# An antibody Fv against a helical site on a peptidase M1 domain protein

An arginine on one of the target's helices lay at the center of the site, touched by loops from both antibody chains. The target was a peptidase M1 leukotriene A4 hydrolase/aminopeptidase C-terminal domain-containing protein from Euteleostomi, possibly just one domain of it. All structures and binding outcomes described here were computed, and none was measured.

Target sequence: MALDRELKRSRERKRRIDGDRQIEVRHRWCELVVKHKYAQAYGDVEHFLIHDQAMGVYLYGELMVQEDSRQQALARRCLSLVQNEMDQSARRVVEEMVL

Starting Fv: VH: QVQLKESGPGLVAPSQSLSITCTVSGFSLTDYGVHWVRQPPGKGLEWLGIIWYGDSKRYDSALMSRLSISKDNSKSQVFLKMNSLQSTDTAMYYCASDGDDNPDLLEYWGQGTLVTVSA VL: DVLMTQTPLSLPVSLGDQASISCRSSQIVRTRRGKNLLEWYLQKPGQSPKLLIYKASKRFSGVPDRFSGSGSGTDFTLKISGVEAEDLGVYYCFQNLVYPLTFGGGTQLEIK

Structure prediction before any mutation:
């Protein structure tokens, strides 16, 4: 009940924001998805980590600390796709958390 | 009741393209990944690739230049395409999906479809 | 790519025997958090493969307790205590950590 309302409000804010602030809204959405294990939207987390890499470092950490098999697999899969394209300092931090 | 069913062309000439459709029911392609696996007659299983929730994909290294995996979530279909077929591509082709508790596992399998590449 | 080597390739047994199948990976298939992403599948004649064991040692739902998996890192074993006729077929190990994901070559369990 509270989670559903929180997710609904977050989706409504996402629709109202444009341009560069859309990245912030997607990041906030992904944080809620991971925190509440909302598997129906793991595709959004996947897209974010692959396409918004500059903001993804903390989200990888969140995926790993949940101790959830699906979230940890999601982190490893996304990292395997972007690993060679990542900024070196971000890559080192993420690899230490995930691998 | 999770079900997967492969549908393919049966017989294909060398150098042509293969297209196989995996139709799924009992789960949503937005929530589960789907693997492709093949087995040449009398030989072992070969993993071909996977497509994930947000359309990200990985392929077998040796075949990736010839393989393409795609899906249509609204039709509950996953597609395998392979170009430049050779006789060594003759195999039973399977699709398989993970389950809720076991990410990337090959938990549910289709019955397979035989594809024969014959001169 | 991670090479998965199974031994033996063929394992003849009498019904009721214990069977032991080895799988060795060319790279470690354990996560930093200690999860061995190694699976065992059985393919009976004329059927699709079926999952038996995941995370090296966990039995999938409905799998009899005569099946047990063990091992870590690069060396894994599937044991079958009291082999029954329904256990006959080809056993495959599968690593699920490093892309591309890879199967072992298979071990055929057959009657002596």
């Amino acid at each position: 009940m509270a989670l559903d309302r929180e997710l609904k409000r977050s989706r409504e804010r996402k629709r109202r924001i444009d341009g560069d602030r859309q990245i912030e809204v997607r990041h906030r959405w992904c944080e809620l998805v991971v925190k509440h294990k909302y598997a129906q939207a793991y595709g959004d987390v996947e897209h974010f980590l692959i396409h918004d890499q500059a903001m993804g470092v903390y989200l990888y950490g969140e995926l790993m600390v949940q101790e959830d098999s699906r979230q940890q697999a999601l982190a490893r899969r996304c990292l395997s796709l972007v690993q060679n394209e990542m900024d070196q300092s971000a890559r080192r931090v993420v690899e230490e958390m995930v691998l | 009741q999770v079900q997967l069913k492969e549908s393919g062309p049966g017989l294909v000439a060398p150098s042509q393209s293969l297209s196989i459709t995996c139709t799924v029911s009992g789960f949503s392609l937005t929530d589960y990944g789907v693997h492709w696996v093949r087995q040449p007659p009398g030989k072992g299983l070969e993993w071909l690739g996977i497509i994930w929730y947000g359309d990200s994909k990985r392929y077998d290294s040796a075949l990736m230049s010839r393989l393409s995996i795609s899906k249509d979530n609204s039709k509950s279909q996953v597609f395998l395409k392979m170009n430049s077929l050779q006789s060594t591509d003759t195999a039973m082709y399977y699709c398989a999906s993970d389950g809720d508790d076991n990410p990337d596992l090959l938990e549910y399998w289709g019955q397979g479809t035989l594809v024969t590449v014959s001169a | 790519d991670v090479l998965m080597t199974q031994t033996p390739l063929s394992l003849p047994v009498s019904l009721g025997d214990q069977a032991s199948i080895s799988c060795r990976s060319s790279q470690i298939v354990r996560t930093r958090r200690g999860k061995n992403l190694l699976e065992w599948y059985l393919q009976k004649p004329g059927q699709s493969p079926k999952l038996l064991i995941y995370k090296a040692s966990k039995r999938f739902s409905g799998v009899p307790d005569r099946f047990s998996g063990s091992g870590s890192g690069t060396d894994f074993t599937l044991k079958i205590s009291g082999v029954e006729a329904e256990d006959l077929g080809v056993y495959y190990c599968f690593q699920n950590l490093v892309y591309p994901l890879t199967f072992g070559g298979g071990t055929q369990l057959e009657i002596k």

Residues are numbered sequentially along each chain. Binder residues are marked VH or VL, and unmarked residues belong to the target. In the starting design, the central arginine, Arg77, met VH Trp52, VH Tyr53, VH Asp104 and VL Tyr99. CDR-H2 also held Glu46, while CDR-L1 reached Met64, Glu67 and Leu99. Each trial was built on, and compared with, the best design so far, called the template.

## CDR-L1 and the heavy-chain loops

Trial 1 combined VL T31S, R32S and R33G in CDR-L1 and was predicted to bind much more weakly. VL Arg32 had rested against Leu99 and hydrogen-bonded to its backbone, while VL Arg33 had paired with Glu67 and lain against Met64. The variant had no reliable pose. Serine and glycine probably lacked the reach and charge for these contacts, although the mutations were not separated.

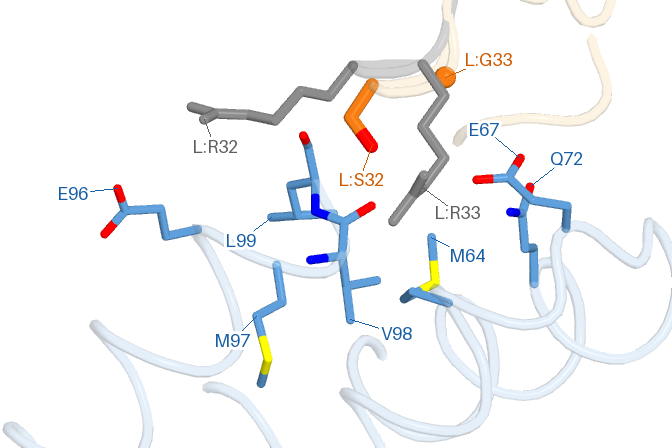
VL R32S and R33G near Met64, Glu67 and Leu99, overlaid on the earlier pose, with old side chains gray, new ones orange and target residues blue. Here and below, any dashes link polar atoms that lie close in one sampled model; some don't hold up in repeat predictions, and the text doesn't count them.

In trial 2, VH S56T, R58G, P103V and D104E together ranked worse. The original residues had bonded to Glu46, contacted Ser80 and Leu81, covered Ser69, Arg70 and Ala73, and formed a salt bridge with Arg77, respectively. The variant could not be placed with confidence, so no single cause was identifiable.

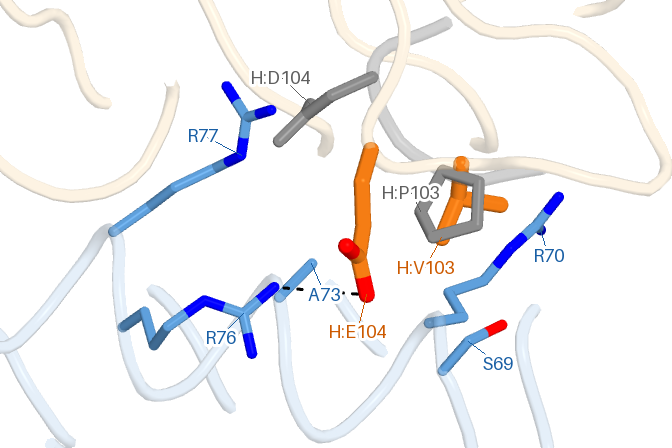
VH P103V and D104E beside Ser69, Arg70, Ala73, Arg76 and Arg77.

Trial 3 made VH R58G alone, and predicted binding was essentially unchanged. Glycine gave up the hydrogen bonds to Ser80 and most of the contact with Leu81, which VL Tyr99 now touched. VH Tyr53 also lost Arg77. The arginine appeared dispensable, perhaps because water bonds about as well to an exposed serine. The template was retained.

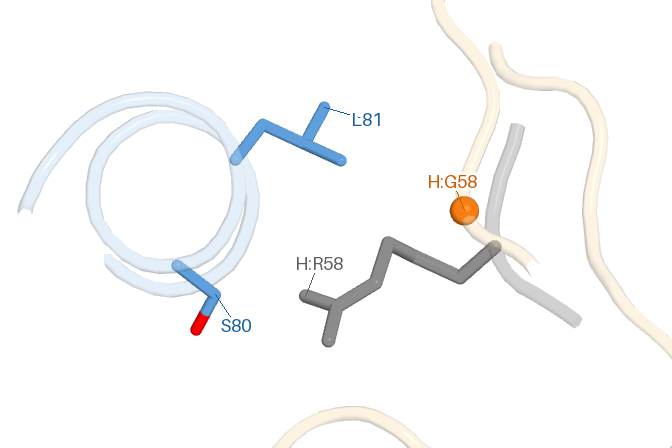
VH R58G next to Ser80 and Leu81.

## CDR-H2 and the loops around it

The modelled interaction got much weaker with VH D55G, VL L97N and VL Y99W in trial 4. VH Asp55 and VL Leu97 had only grazed Glu46 and Arg76, whereas VL Tyr99 had leaned on Arg77. The larger tryptophan may have crowded that helix, but with no dependable pose and several mutations, this remained conjecture.

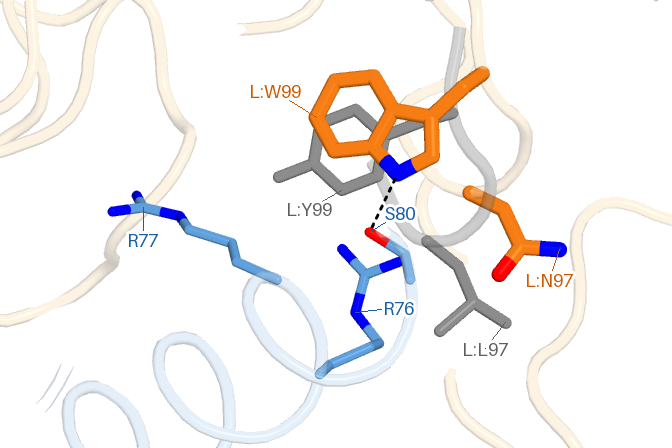
VL Y99W and L97N facing Arg76, Arg77 and Ser80.

VH G54N, in trial 5, was predicted to impair binding severely. The glycine's backbone had hydrogen-bonded to Glu46, and the variant found no settled pose. Glycine permits tight turns and close approach, so an added side chain plausibly distorted CDR-H2 or pushed it off the helix.

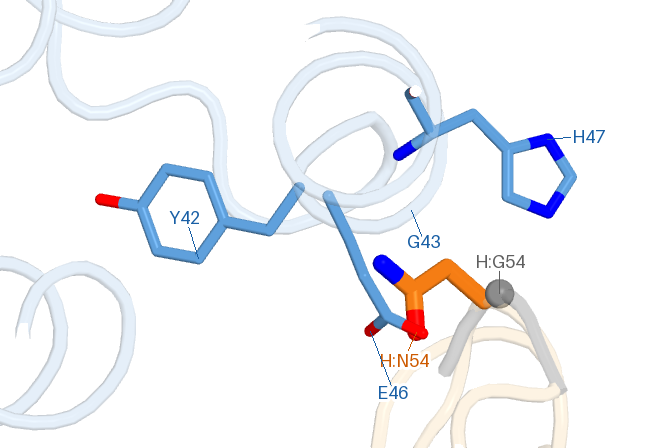
VH G54N, overlaid on the earlier pose, near Tyr42, Gly43, Glu46 and His47.

Trial 6 introduced VH Y32W, Y53G, P103M and D104L, a set computed to be strongly unfavorable. It removed the VH Tyr53 ring from Tyr42, Leu74 and Arg77, replaced the proline lying over Ala73, and deleted the charge that had paired with Arg77. Any of these could have mattered, and the resulting pose was too uncertain to tell.

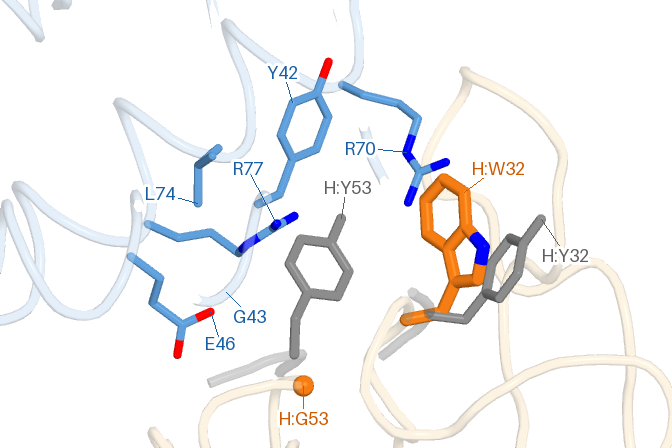
VH Y53G and Y32W, overlaid on the earlier pose, near Tyr42, Arg70, Leu74 and Arg77.

With VH D31L, W52Y, S56I and D100S, trial 7 was predicted to bind more weakly. VH Asp31 had touched Gln40 and Arg70, VH Trp52 had covered Arg77 and Leu81, and VH Asp100 had scarcely reached Arg70. Isoleucine could not reproduce the hydroxyl bond from VH Ser56 to Glu46, a possible cause, though no trustworthy pose emerged to support it.

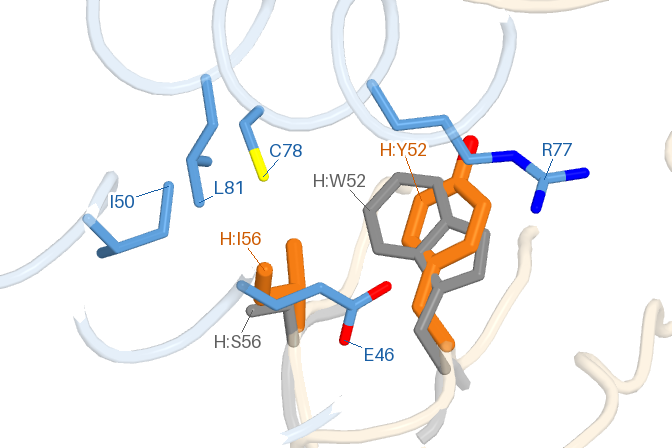
VH S56I and W52Y near Glu46, Ile50, Arg77 and Leu81.

## The light-chain loops and the face around Arg77

VL R32K, in trial 8, ranked level with the template and was not kept. Like arginine, lysine lay against Leu99 and the residue still bonded to its backbone. It also formed a salt bridge with Glu96. Either long, positive side chain seemed to suit this acidic edge.

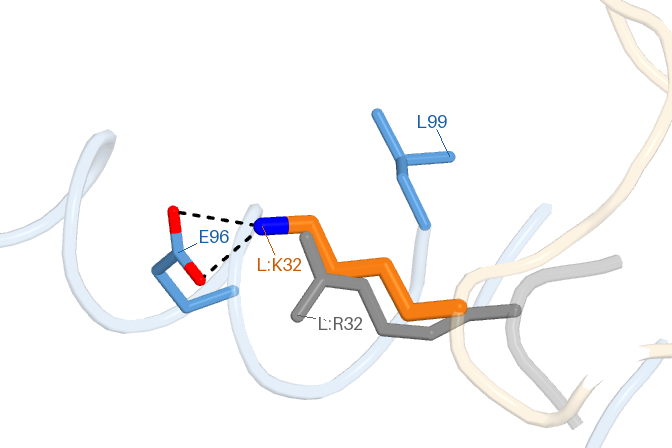
VL R32K beside Glu96 and Leu99.

Trial 9 made VL Y99L in CDR-L3 and was predicted to bind much more tightly. Tyrosine had rested on Arg77, whereas leucine settled against Ser80 and Leu81. Elsewhere, CDR-H1 gained contacts with Ala39 and Arg70, and VH Tyr53 released Arg77. A compact aliphatic side chain probably fitted the nonpolar surface at Leu81 better than an aromatic ring. This variant became the template.

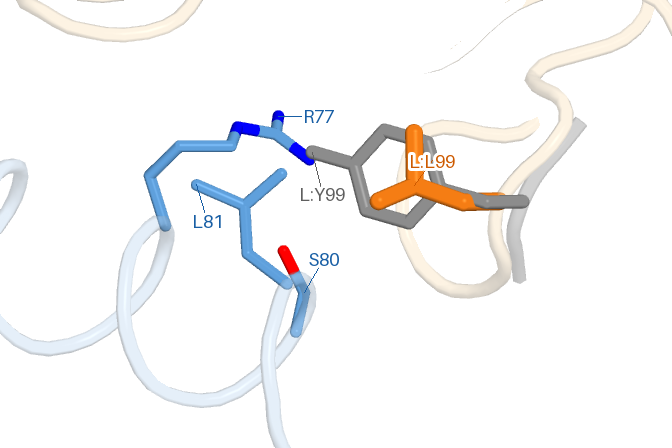
VL Y99L near Arg77, Ser80 and Leu81, with the old binder overlaid on the new pose.

In trial 10, the nearby mutation VL L101I ranked far worse. Leucine had only brushed Arg77, and isoleucine made no consistent target contact. VH Arg58 lost Leu81, and the salt bridge from VH Asp98 moved from Arg70 to Arg77. The small direct contact did not explain so large an effect. Branching closer to the backbone may have disturbed the loop or the packing between VH and VL.

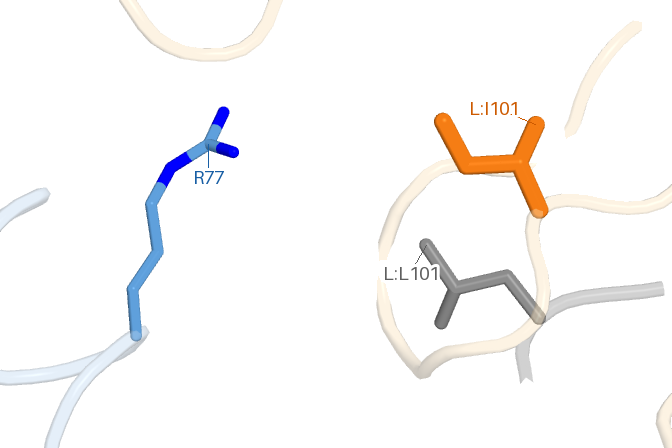
VL L101I next to Arg77.

Trial 11 joined VH Y32W, P103L and D104I with VL L101E and was predicted to impair binding sharply. VH Tyr32 and VH Pro103 had both contacted Arg70, and VH Asp104 had bridged Arg76 and Arg77. No credible pose remained. Placing a hydrophobic residue against these arginines was a likely liability, but the change at the sensitive VL position 101 could also have been responsible.

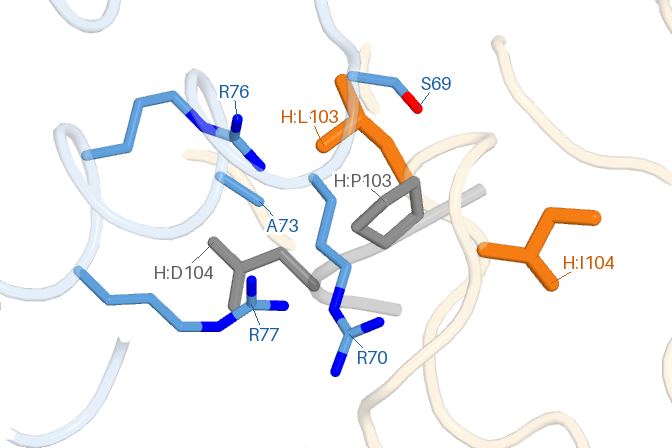
VH P103L and D104I beside Arg70, Ala73, Arg76 and Arg77.

## The loops facing Glu46, Arg70 and Arg76

VH D31S, W52L, D55G and R58G, made together in trial 12, were predicted to improve binding. VH Leu52 touched Glu46 and Arg77 as tryptophan had, and the backbones at VH positions 31 and 55 kept their bonds to Arg70 and Glu46. VH Gly58 largely let go of Leu81, while VH Ser56 gained packing against Glu46. A slimmer CDR-H2 with one less negative charge may have sat more easily beside that glutamate, although no mutation could be credited alone. All four were carried forward.

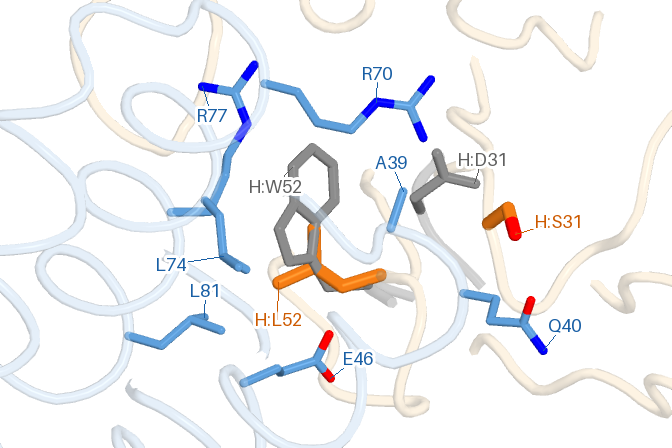
VH W52L and D31S near Ala39, Glu46, Arg70 and Arg77.

Trial 13 lengthened an acidic CDR-H3 residue with VH D98E, and the modelled interaction stayed about as strong. Aspartate had made no stable contact in this template, whereas glutamate reached Arg77 in a salt bridge. VL Leu101 lost its contact with that arginine. The new ion pair brought no evident net gain, and the template stood.

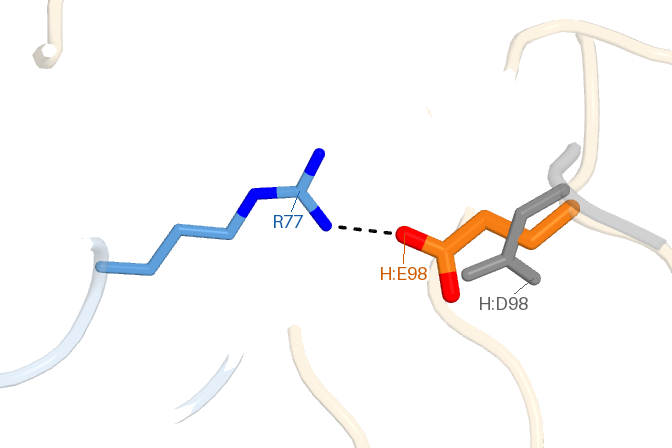
VH D98E near Arg77.

Trial 14 combined VH G33V, VH D98E and VL L97F and was computed to be favorable. VL Leu97 had touched the target's Leu99. Phenylalanine kept that contact and added packing and a backbone hydrogen bond with Arg76. VH Glu98 now paired with Arg70, and VH position 33 stayed clear of the target. Since D98E alone had been neutral, the ring lying along the arginine was a plausible contributor, but an indirect effect of the valine or of the combination was not excluded. The three mutations entered the template.

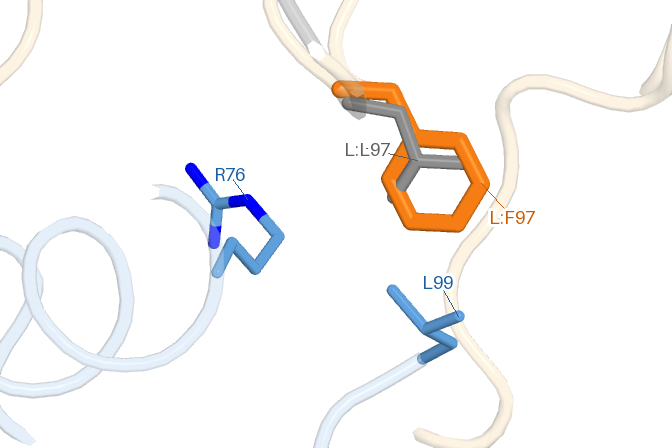
VL L97F beside the target's Arg76 and Leu99.

In trial 15, VH S31D, I50D and L52A were predicted to bind much more weakly as a group. VH position 31 remained peripheral, and VH Asp50 gained a salt bridge with Arg77. However, VH Ala52 no longer reached Glu46, VH Asp104 lost its bridge to Arg77, and VL Lys35 lost its bridge to Glu67. The new acid apparently displaced an existing partner of Arg77, while alanine may have left the interface underfilled.

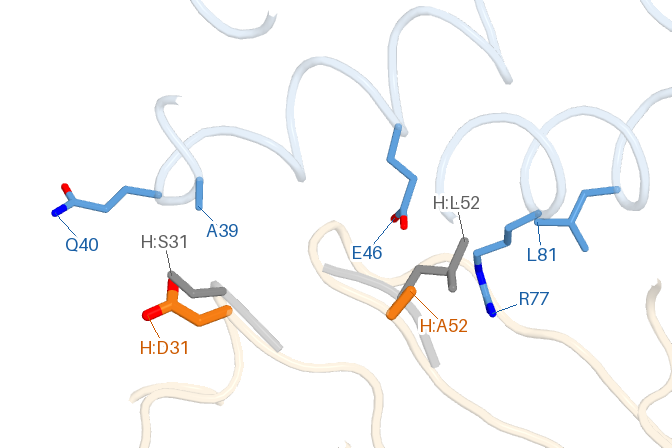
VH L52A and S31D near Ala39, Gln40, Glu46 and Arg77.

The charge reversal VH E98R, in trial 16, was computed to be roughly neutral and was not adopted. The salt bridge with Arg70 disappeared, and the new arginine made no lasting contact. VH Tyr32 and VH Tyr53 formed new contacts with Arg70, which may have compensated. Together with trial 13, this suggested that VH position 98 contributed little.

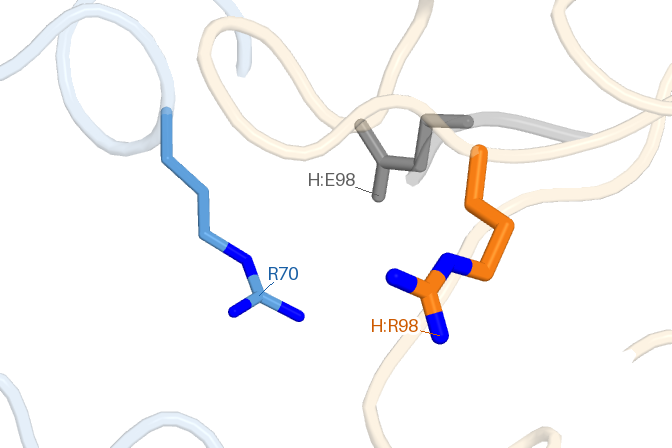
VH E98R next to Arg70.

Trial 17 restored four starting residues through VH L52W, VH E98D, VL F97L and VL L99Y, and it ranked far worse. VH Trp52 contacted Ala73, Leu74 and Arg77 but not Glu46, and VH Asp98 did not reach Arg70. VL Leu97 gave up the phenylalanine's contacts with Arg76 and Leu99, and VL Tyr99 lost Ser80. The result agreed with trial 9, although the reversions could not be weighed individually.

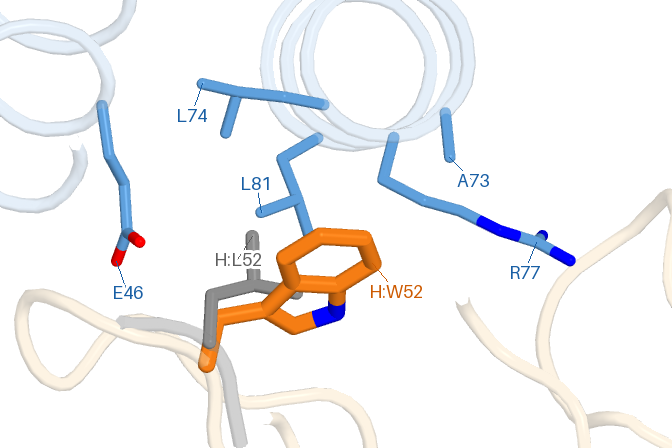
VH L52W near Glu46, Ala73, Leu74, Arg77 and Leu81.

## The complete interface

The best design was that of trial 14, which had a confidently modelled interface and was predicted to bind much more tightly than the start. It carried VH D31S, G33V, W52L, D55G, R58G and D98E, with VL L97F and Y99L.

Final Fv: VH: QVQLKESGPGLVAPSQSLSITCTVSGFSLTSYVVHWVRQPPGKGLEWLGIILYGGSKGYDSALMSRLSISKDNSKSQVFLKMNSLQSTDTAMYYCASEGDDNPDLLEYWGQGTLVTVSA VL: DVLMTQTPLSLPVSLGDQASISCRSSQIVRTRRGKNLLEWYLQKPGQSPKLLIYKASKRFSGVPDRFSGSGSGTDFTLKISGVEAEDLGVYYCFQNFVLPLTFGGGTQLEIK

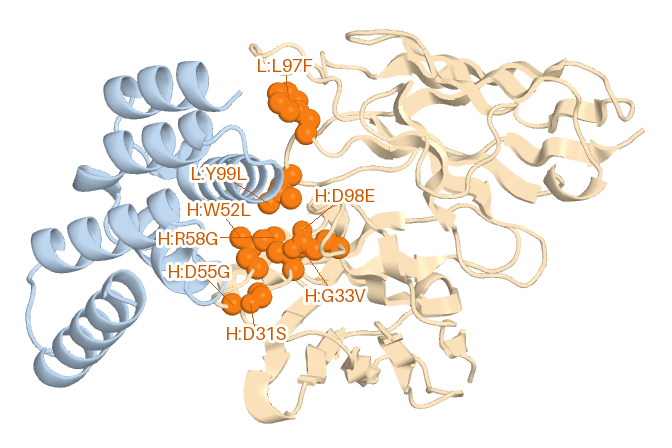
The final complex, with the target pale blue, the binder pale orange and side chains that differ from the start as orange spheres.

The predictions favored surrounding Arg76 and Arg77 with nonpolar packing and a well-placed acid: leucine at VH 52, phenylalanine at VL 97 and aspartate at VH 104. These preferences came from combined mutations. The clearest individual preferences were leucine over tyrosine at VL 99, against Ser80 and Leu81, and leucine over isoleucine at VL 101.

At Glu46, the models favored a compact CDR-H2 offering backbone hydrogen bonds, with glycine at VH 54 and a serine hydroxyl at VH 56, beside VH Tyr53 packed against Tyr42 and Leu74. Long, positive side chains at VL 32, 33 and 35 matched Glu96 and Glu67. VH 58 and 98 were tolerant.

The predictions argued against asparagine at VH 54 and, less directly, against shortening the CDR-L1 arginines or making VH 104 hydrophobic. Extra salt bridges alone did not improve predicted binding, and the larger gains came with changes in side-chain fit.